The target is a bacterial tRNA(adenine(34)) deaminase.

Target sequence: MNDKDIEYYLGLALMQAKKAEKLNEVPIGAIVVNDSKTITGKGFNQTENKSDPTAHAEILAIQDATRLNKDWRLDDFTLFSTLEPCPMCLGAIKEARIKRVYFGCENSKKVGQGKEIIISNIKNKSCQEILKNFFVKLR

Starting binder sequence: SEAVKRELNRQMQEVLRQLRETHAQLAAVSPDREMVAEYGFIGEGLARAAAEVREEDAMRMLLEVQRDVLEVWRDELAAAIAANQ

The predicted pose of the binder on its target:
Amino acid sequence: MNDKDIEYYLGLALMQAKKAEKLNEVPIGAIVVNDSKTITGKGFNQTENKSDPTAHAEILAIQDATRLNKDWRLDDFTLFSTLEPCPMCLGAIKEARIKRVYFGCENSKKVGQGKEIIISNIKNKSCQEILKNFFVKLR
Amino acid sequence: SEAVKRELNRQMQEVLRQLRETHAQLAAVSPDREMVAEYGFIGEGLARAAAEVREEDAMRMLLEVQRDVLEVWRDELAAAIAANQ
């Protein structure tokens, strides 16, 4: 993908960010394209309006793209974001197998400083066995 | 200033024209996906129908992106026109 294409799709992501701004959301936008340069997903930040902490521009654009692709695997797809993706969105990008991301500017706050999460491993045998039995069937 | 107002209004009319056309195109795109029943070998006609459903989804996405851009331009032009009152 050449520099002219990168600027074009990043410009489309910026238009999505302006949609968020109009709704008094943090102005972040994203575009996903396939390897044929077809736009497969778009998104703008909607966390407040959807009451959904995962409704980030990148997440919404990926969801569009997997729906259009009819497959969650986006191996040769490219994501464009106006802002450097946060850790949650980087996780989603990695799970979707997207290997190329362009962003317009760095995120000055790269770490979410939320409250501590208390994590406990219950070691429930039924939870373990349902997974074990599932994978035994796949053999 | 009057030349600026005339040009801004000309641009607004063109954006509104393109927005009307984009809305009409979106209204014409059907979300009907009942053609594809299952994966497997299917005659060329049904394979073509499956491709048409995917192409229609891609066209809808492109038109939605185009609409989003035109709406941003319309709003920015409206603000510029108001600022030149």
């Amino acid at each position: 993908m050449n520099d002219k294409d990168i600027e074009y799709y990043l410009g489309l992501a910026l238009m999505q960010a302006k949609k968020a701004e109009k709704l008094n959301e943090v102005p972040i936008g994203a575009i996903v394209v396939n390897d044929s340069k077809t736009i497969t997903g778009k998104g703008f930040n909607q966390t407040e309006n959807k009451s959904d902490p995962t409704a980030h521009a990148e997440i919404l654009a990926i969801q569009d793209a997997t729906r259009l692709n009819k497959d969650w695997r986006l191996d040769d797809f490219t994501l464009f974001s106006t802002l450097e993706p946060c850790p949650m969105c980087l996780g989603a990008i990695k799970e979707a197998r997207i290997k190329r991301v362009y962003f317009g500017c760095e995120n000055s706050k790269k770490v979410g400083q939320g409250k501590e999460i208390i994590i406990s491993n219950i070691k429930n045998k039924s939870c373990q066995e349902i997974l074990k039995n599932f994978f035994v069937k796949l053999r | 200033s009057e030349a600026v107002k005339r040009e801004l209004n000309r641009q607004m009319q063109e954006v509104l024209r393109q927005l009307r056309e984009t809305h009409a195109q979106l209204a014409a795109v059907s979300p009907d996906r009942e053609m594809v029943a299952e994966y497997g070998f299917i005659g060329e006609g049904l394979a073509r129908a499956a491709a048409e459903v995917r192409e229609e989804d891609a066209m809808r996405m492109l038109l939605e992106v185009q609409r989003d851009v035109l709406e941003v331009w319309r709003d920015e032009l409206a603000a510029a026109i108001a600022a030149n009152q």

All structures here were modelled, and every statement about binding is a prediction drawn from those models rather than a measurement.

The first mutant changed the binder's methionine 61 to glutamate and aspartate 68 to glutamine, and it was a far poorer predicted binder, with no reliable pose. In the third helix, Met61 had lain against the target's Ile39, Thr40, Gly41, Lys42, Asp64 and Leu68. Binder Asp68 had hydrogen-bonded to target Gln16 and formed salt bridges with Lys19 and Lys42. Burying a charge at one site or removing one at the other could each explain the loss.

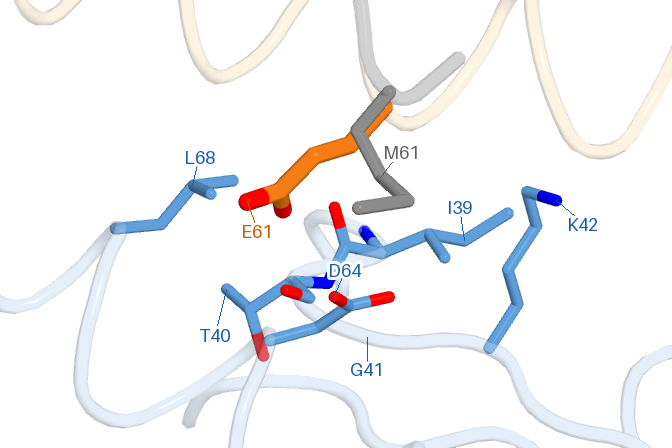
Methionine 61 to glutamate, laid onto the parent pose by target Ile39 to Lys42, Asp64 and Leu68, with the old side chain gray, the new one orange and target residues blue. The close-ups each come from a single predicted structure, whose polar contacts are dashed; only those that persist from model to model count as bonds in the text.

Changing glutamate 76 to alanine was predicted to impair binding. Glu76, farther along the third helix, had formed a salt bridge with target Lys18. Alanine is short and uncharged and made no lasting contact, which suggested that the charge pair was useful.

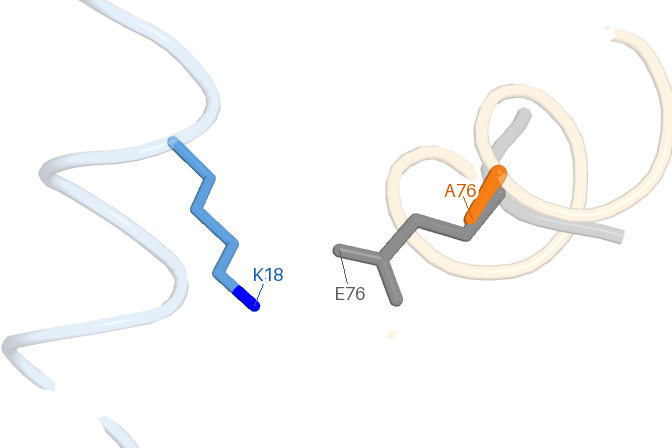
Glutamate 76 to alanine, with target Lys18.

Proline 31 to lysine was predicted to be tolerated, leaving binding about the same. Neither residue at this binder loop position stayed in touch with the target. The starting design remained the parent sequence.

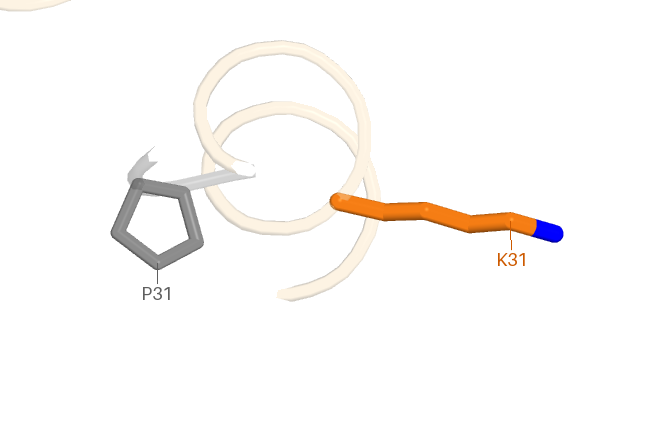
Proline 31 to lysine, with the old binder laid onto the new pose and no target residue near enough to draw.

Alanine 58 to histidine gave a better predicted binder. Early in the third helix, Ala58 had only grazed target Thr38, whereas the larger histidine rested against target Leu68. Its ring probably covered nonpolar surface that a methyl group could not reach. This mutant became the parent sequence.

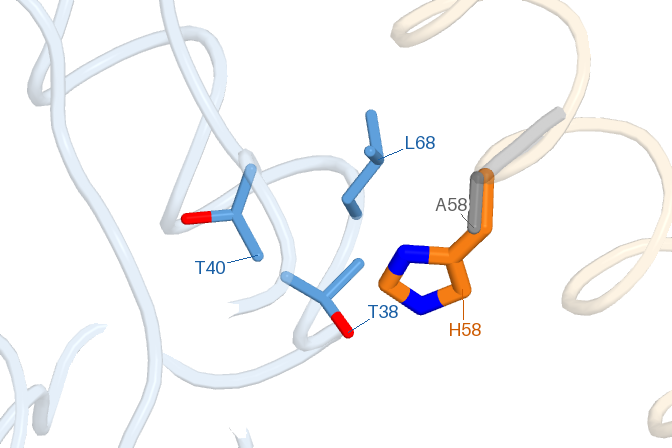
Alanine 58 to histidine, with target Thr38, Thr40 and Leu68.

With methionine 61 changed to arginine and glutamate 76 to leucine, the modelled interface deteriorated sharply, and no dependable pose emerged. Arginine put a positive charge in Met61's closely packed site next to target Lys42, while leucine could not replace the salt bridge to target Lys18. Either change may have contributed.

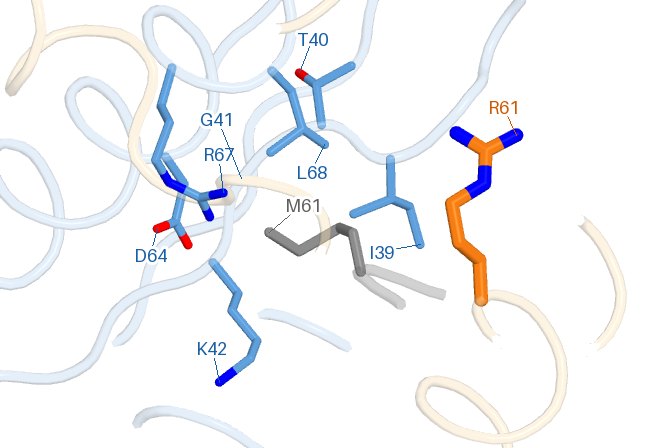
Methionine 61 to arginine, laid onto the parent pose by target Ile39 to Lys42, Asp64, Arg67 and Leu68.

Glutamine 66 to glutamate was predicted to be highly damaging. The position lies in the third helix, but neither side chain made steady contact with the target, so the contacts did not explain the result.

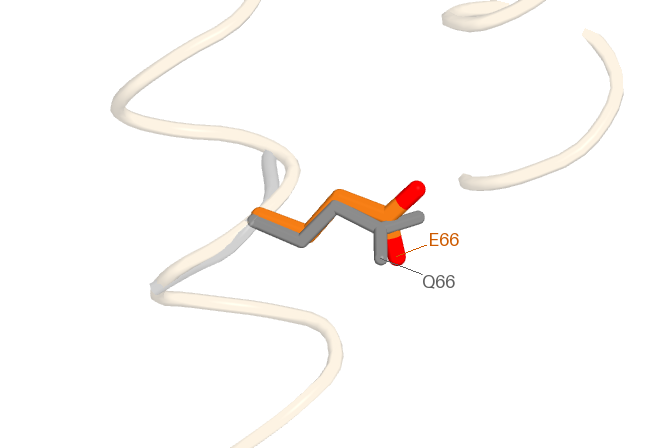
Glutamine 66 to glutamate, with no target residue near enough to draw.

The mutant changing glutamate 76 to aspartate was expected to be a weaker binder. The salt bridge to target Lys18 gave way to glancing contacts with Lys18 and Lys22. Aspartate keeps the charge but is one carbon shorter, and in this model it apparently fell short of its partner.

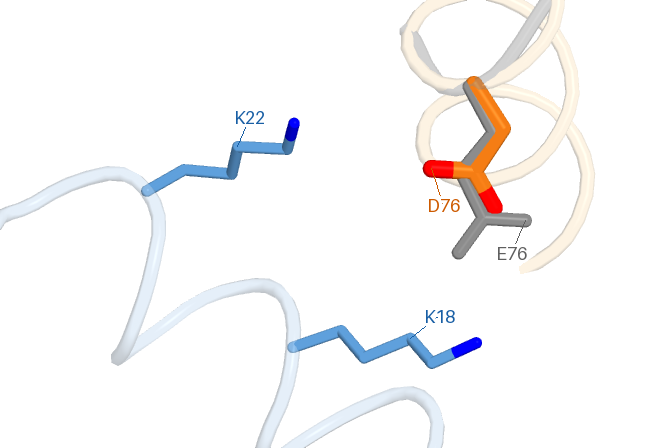
Glutamate 76 to aspartate, with target Lys18 and Lys22.

Aspartate 57 to glutamate, together with valine 65 to glutamine, made a much poorer predicted binder that could not be placed with confidence. Both positions are in the third helix, where Asp57 had paired with target Lys70 and Val65 had nestled against target Leu12, Ile39 and Lys42. A polar amide seems ill suited to that largely nonpolar patch, although the longer acid at 57 may also have mattered.

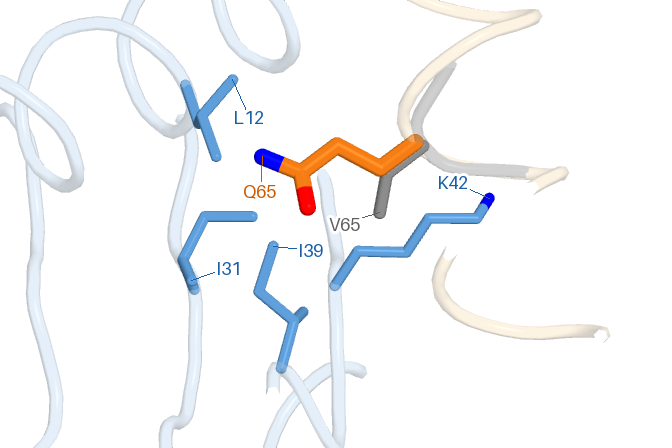
Valine 65 to glutamine, laid onto the parent pose by target Leu12, Ile31, Ile39 and Lys42.

Changing arginine 60 to glutamine and valine 65 to lysine was predicted to impair binding severely, leaving the pose uncertain. Binder Arg60 had made no lasting target contact. Suspicion therefore fell on Lys65, which brought a positive charge to the patch formed by target Leu12, Ile39 and Lys42, but it was not tested alone.

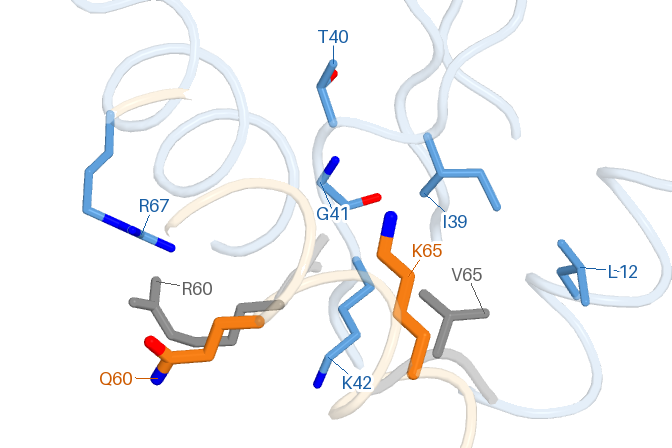
Valine 65 to lysine and arginine 60 to glutamine, laid onto the parent pose by target Leu12, Ile39 to Lys42 and Arg67.

When aspartate 75 became lysine, the modelled interface deteriorated greatly and no trustworthy pose remained. Asp75, in the third helix, had leaned on target Lys22 and formed a salt bridge with it. Reversing the charge probably turned attraction into repulsion along a target helix that also presents Lys18 and Lys19.

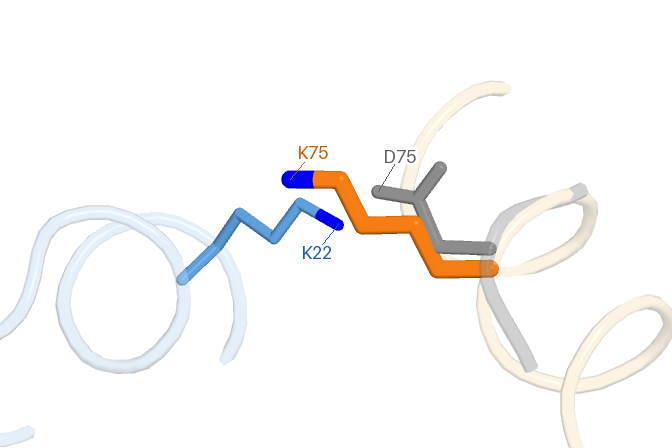
Aspartate 75 to lysine, laid onto the parent pose by target Lys22.

A mutant combining methionine 61 to lysine with glutamate 76 to tryptophan was expected to be a far weaker binder, and it had no convincing pose. Lysine is about as long as methionine, but its charged tip would be costly to bury against target Ile39 to Lys42 and Leu68. Tryptophan also gave up the salt bridge to target Lys18, so the two effects could not be separated.

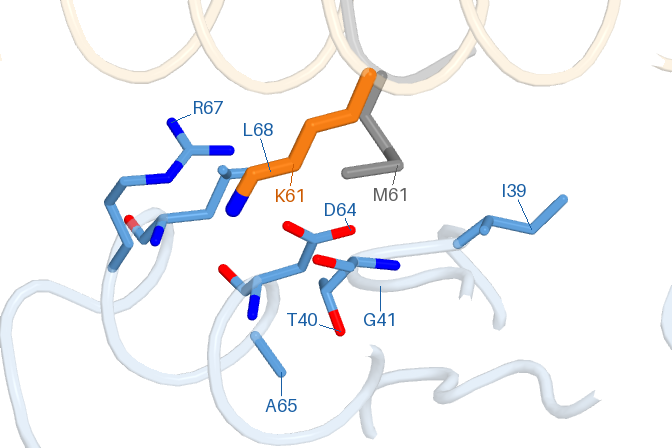
Methionine 61 to lysine, laid onto the parent pose by target Ile39 to Gly41, Asp64, Ala65, Arg67 and Leu68.

Arginine 54 to isoleucine with aspartate 68 to glutamine was predicted to be very damaging, and the binder's placement became unreliable. Arg54, in a binder loop, had merely brushed target Lys70, whereas Asp68 had engaged target Gln16, Lys19 and Lys42. Glutamine can form hydrogen bonds but not salt bridges. Both mutants carrying it fared badly, which pointed to a need for the charge, though each included another change.

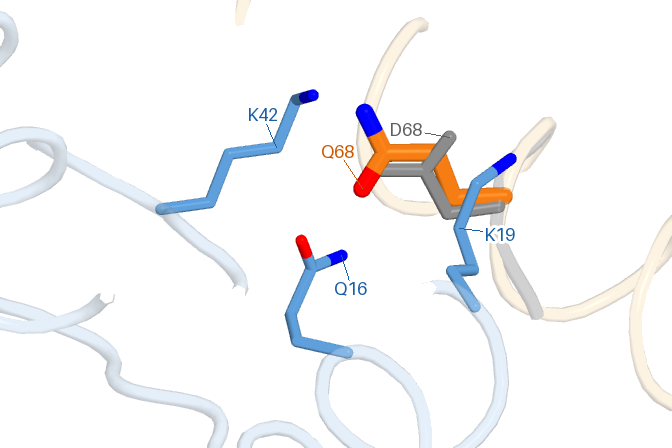
Aspartate 68 to glutamine, laid onto the parent pose by target Gln16, Lys19 and Lys42.

Glutamate 64 to tyrosine produced a far poorer predicted binder without a credible pose. In the third helix, Glu64 had lain against target Lys42. A bulky neutral ring may have crowded this spot, and it removed a negative charge from beside the lysine.

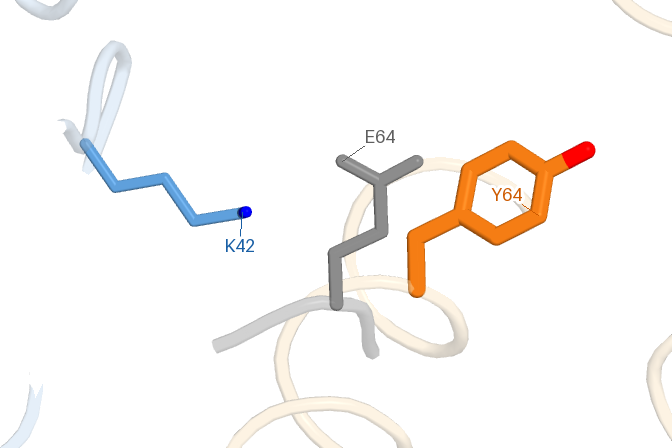
Glutamate 64 to tyrosine, laid onto the parent pose by target Lys42.

Changing glutamate 55 to aspartate and glutamate 76 to aspartate was predicted to improve binding greatly. Loop position 55 had no steady target contact before or after, and this time Asp76 held the salt bridge to target Lys18. In the binder's second helix, Tyr39 gained packing with target Met15 and a hydrogen bond to Lys18, while Phe41 met target Lys4. Binder Arg67 also ceased to sit close to the like-charged target Lys42.

Because Asp76 alone had been unfavorable in the same parent, the gain evidently required Asp55, either by itself or in combination. The loop change may have shifted how the helices met the target, though its own contacts offered no explanation. This mutant became the parent sequence, retaining His58.

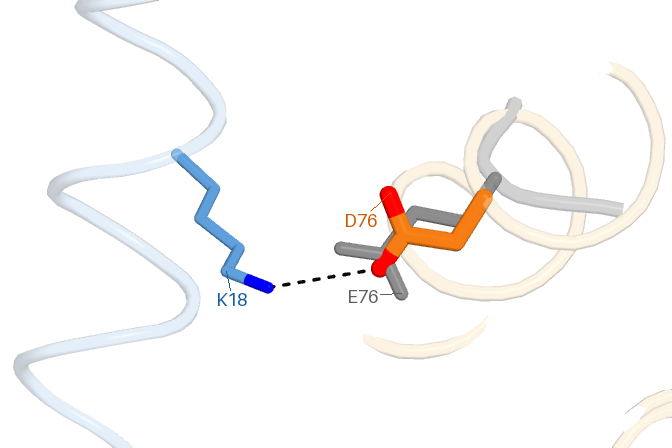
Glutamate 76 to aspartate, with target Lys18.

The modelled interface deteriorated markedly when glutamate 38 became serine and tyrosine 39 became lysine. In the second helix, Glu38 had just grazed target Gly11 and Tyr39 had engaged target Met15 and Lys18, but neither replacement kept a contact. Binder Leu46 also left target Leu12, and binder Glu64 lost a salt bridge to target Lys42. Repulsion between the new lysine and target Lys18 was one possible cause.

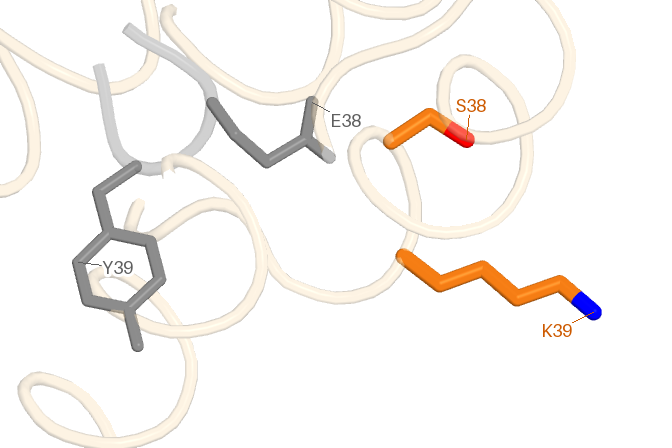
Tyrosine 39 to lysine and glutamate 38 to serine, with the old binder laid onto the new pose and no target residue near enough to draw.

Glutamate 38 to alanine with leucine 46 to asparagine was expected to give a much weaker binder. Leu46 had rested on target Leu12, and neither new residue stayed in contact with the target. Binder Tyr39 lost its hold on target Met15 and Lys18, and Phe41 lost target Lys4. A polar residue at 46 may have loosened the second helix, but this mutant and the preceding one both lacked Glu38, so its loss could also have mattered.

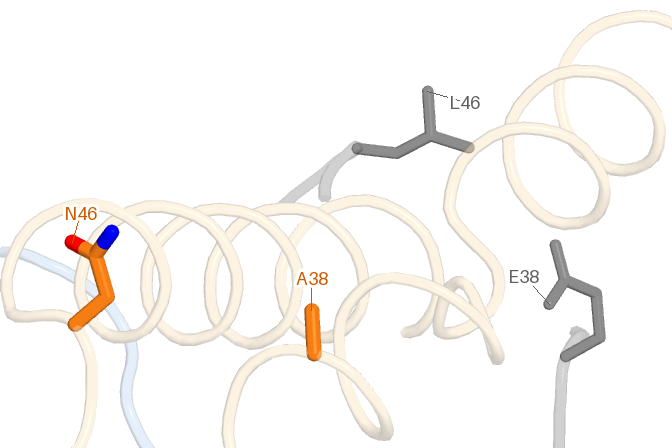
Leucine 46 to asparagine and glutamate 38 to alanine, with the old binder laid onto the new pose and no target residue near enough to draw.

Valine 69 to lysine was predicted to impair binding heavily. From the third helix, Val69 had pressed against target Met15, which the lysine scarcely reached. Binder Ile42 lost Met15 too, and Val65 lost target Lys42. The charged side chain probably disturbed a nonpolar cluster shared by the two binder helices.

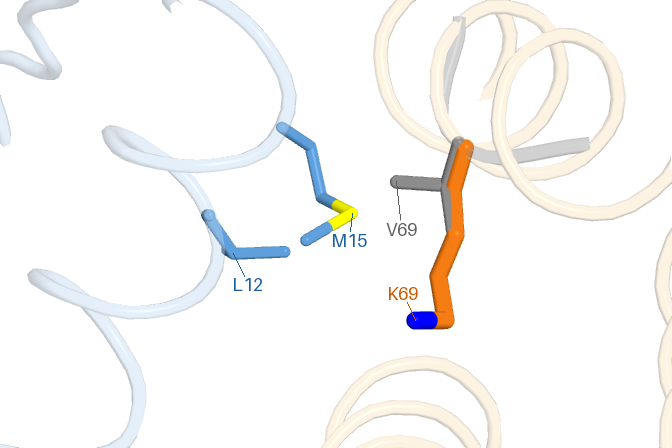
Valine 69 to lysine, with target Leu12 and Met15.

Methionine 61 to tyrosine with glutamate 64 to aspartate was predicted to be tolerated, with little net difference. Tyr61 kept methionine's packing partners and added hydrogen bonds to target Asp64 and the backbone of target Lys42. The binder's new Asp64 preserved the salt bridge to Lys42. Elsewhere, binder His58 gained target Leu68, but Val65 lost target Leu12 and Glu71 lost its salt bridge to target Lys19, perhaps offsetting the gains. The parent sequence was kept.

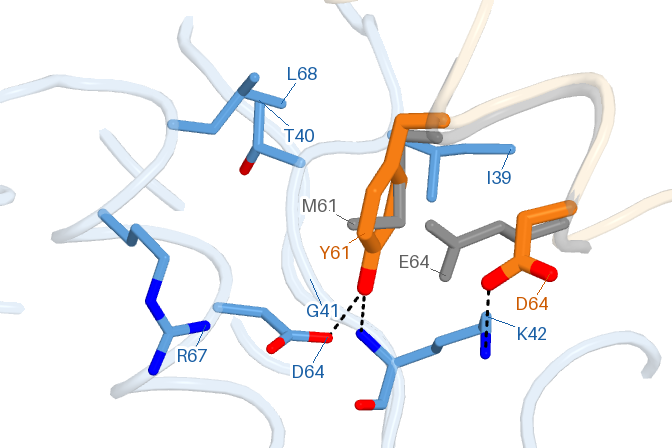
Methionine 61 to tyrosine and glutamate 64 to aspartate, with target Ile39 to Lys42, Asp64, Arg67 and Leu68.

Changing tyrosine 39 to isoleucine and aspartate 57 to asparagine left predicted binding essentially unchanged. The isoleucine gave up tyrosine's contacts with target Met15 and Lys18. Asn57 lost the salt bridge to target Lys70 and only brushed target Leu68, while binder Ile42 left target Met15. The contacts did not explain why this cost so little, but the lost interactions appeared dispensable. Neither change was carried forward.

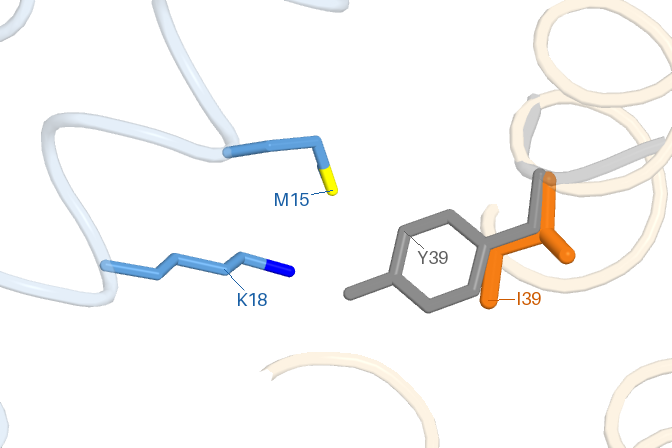
Tyrosine 39 to isoleucine, with target Met15 and Lys18.

The best design overall carried alanine 58 to histidine, glutamate 55 to aspartate and glutamate 76 to aspartate. It was a far better predicted binder than the starting design, with a confidently modelled interface.

Final binder sequence: SEAVKRELNRQMQEVLRQLRETHAQLAAVSPDREMVAEYGFIGEGLARAAAEVRDEDHMRMLLEVQRDVLEVWRDDLAAAIAANQ

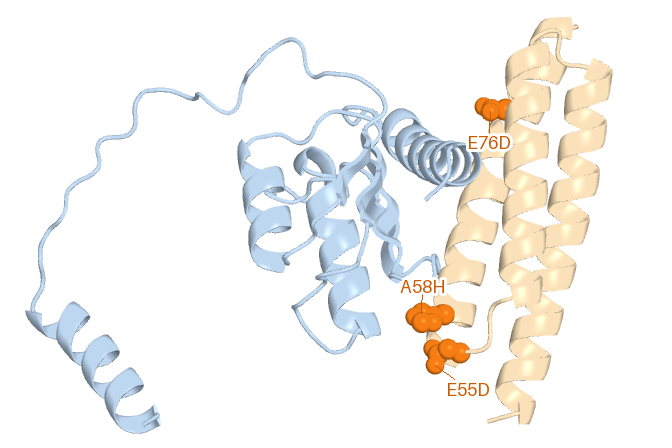
The final complex, with the target pale blue, the binder pale orange and side chains that differ from the start as orange spheres.

The predictions favored a binder whose third helix combined uncharged packing residues with acids facing the target's lysines. Methionine or tyrosine at binder position 61 suited the surface formed by target Ile39 to Lys42, Asp64 and Leu68. Valines at 65, 69 and 72 covered target Leu12, Ile39 and Met15. Histidine was preferred to alanine at 58, where it met target Leu68 or, in the final model, Thr38. The second helix extended the interface, with Phe41 and Gly45 against target Tyr8, Ile42 on Met15 and Leu46 on Leu12.

Among the acids, binder positions 64 and 68 paired with target Lys42, 68 and 71 with Lys19, 75 with Lys22, and 76 with Lys18. Aspartate at 76 was favored only alongside aspartate at 55, whereas Tyr39 and Asp57 could be replaced together at little predicted cost.

The predictions argued against lysine at binder positions 69 and 75, tyrosine at 64, alanine at 76 and, for reasons the contacts did not reveal, glutamate at 66. On the less certain evidence of paired changes, they also disfavored a charge at 61, polar residues at 46 or 65, lysine at 39, and the loss of the acid at 38 or 68.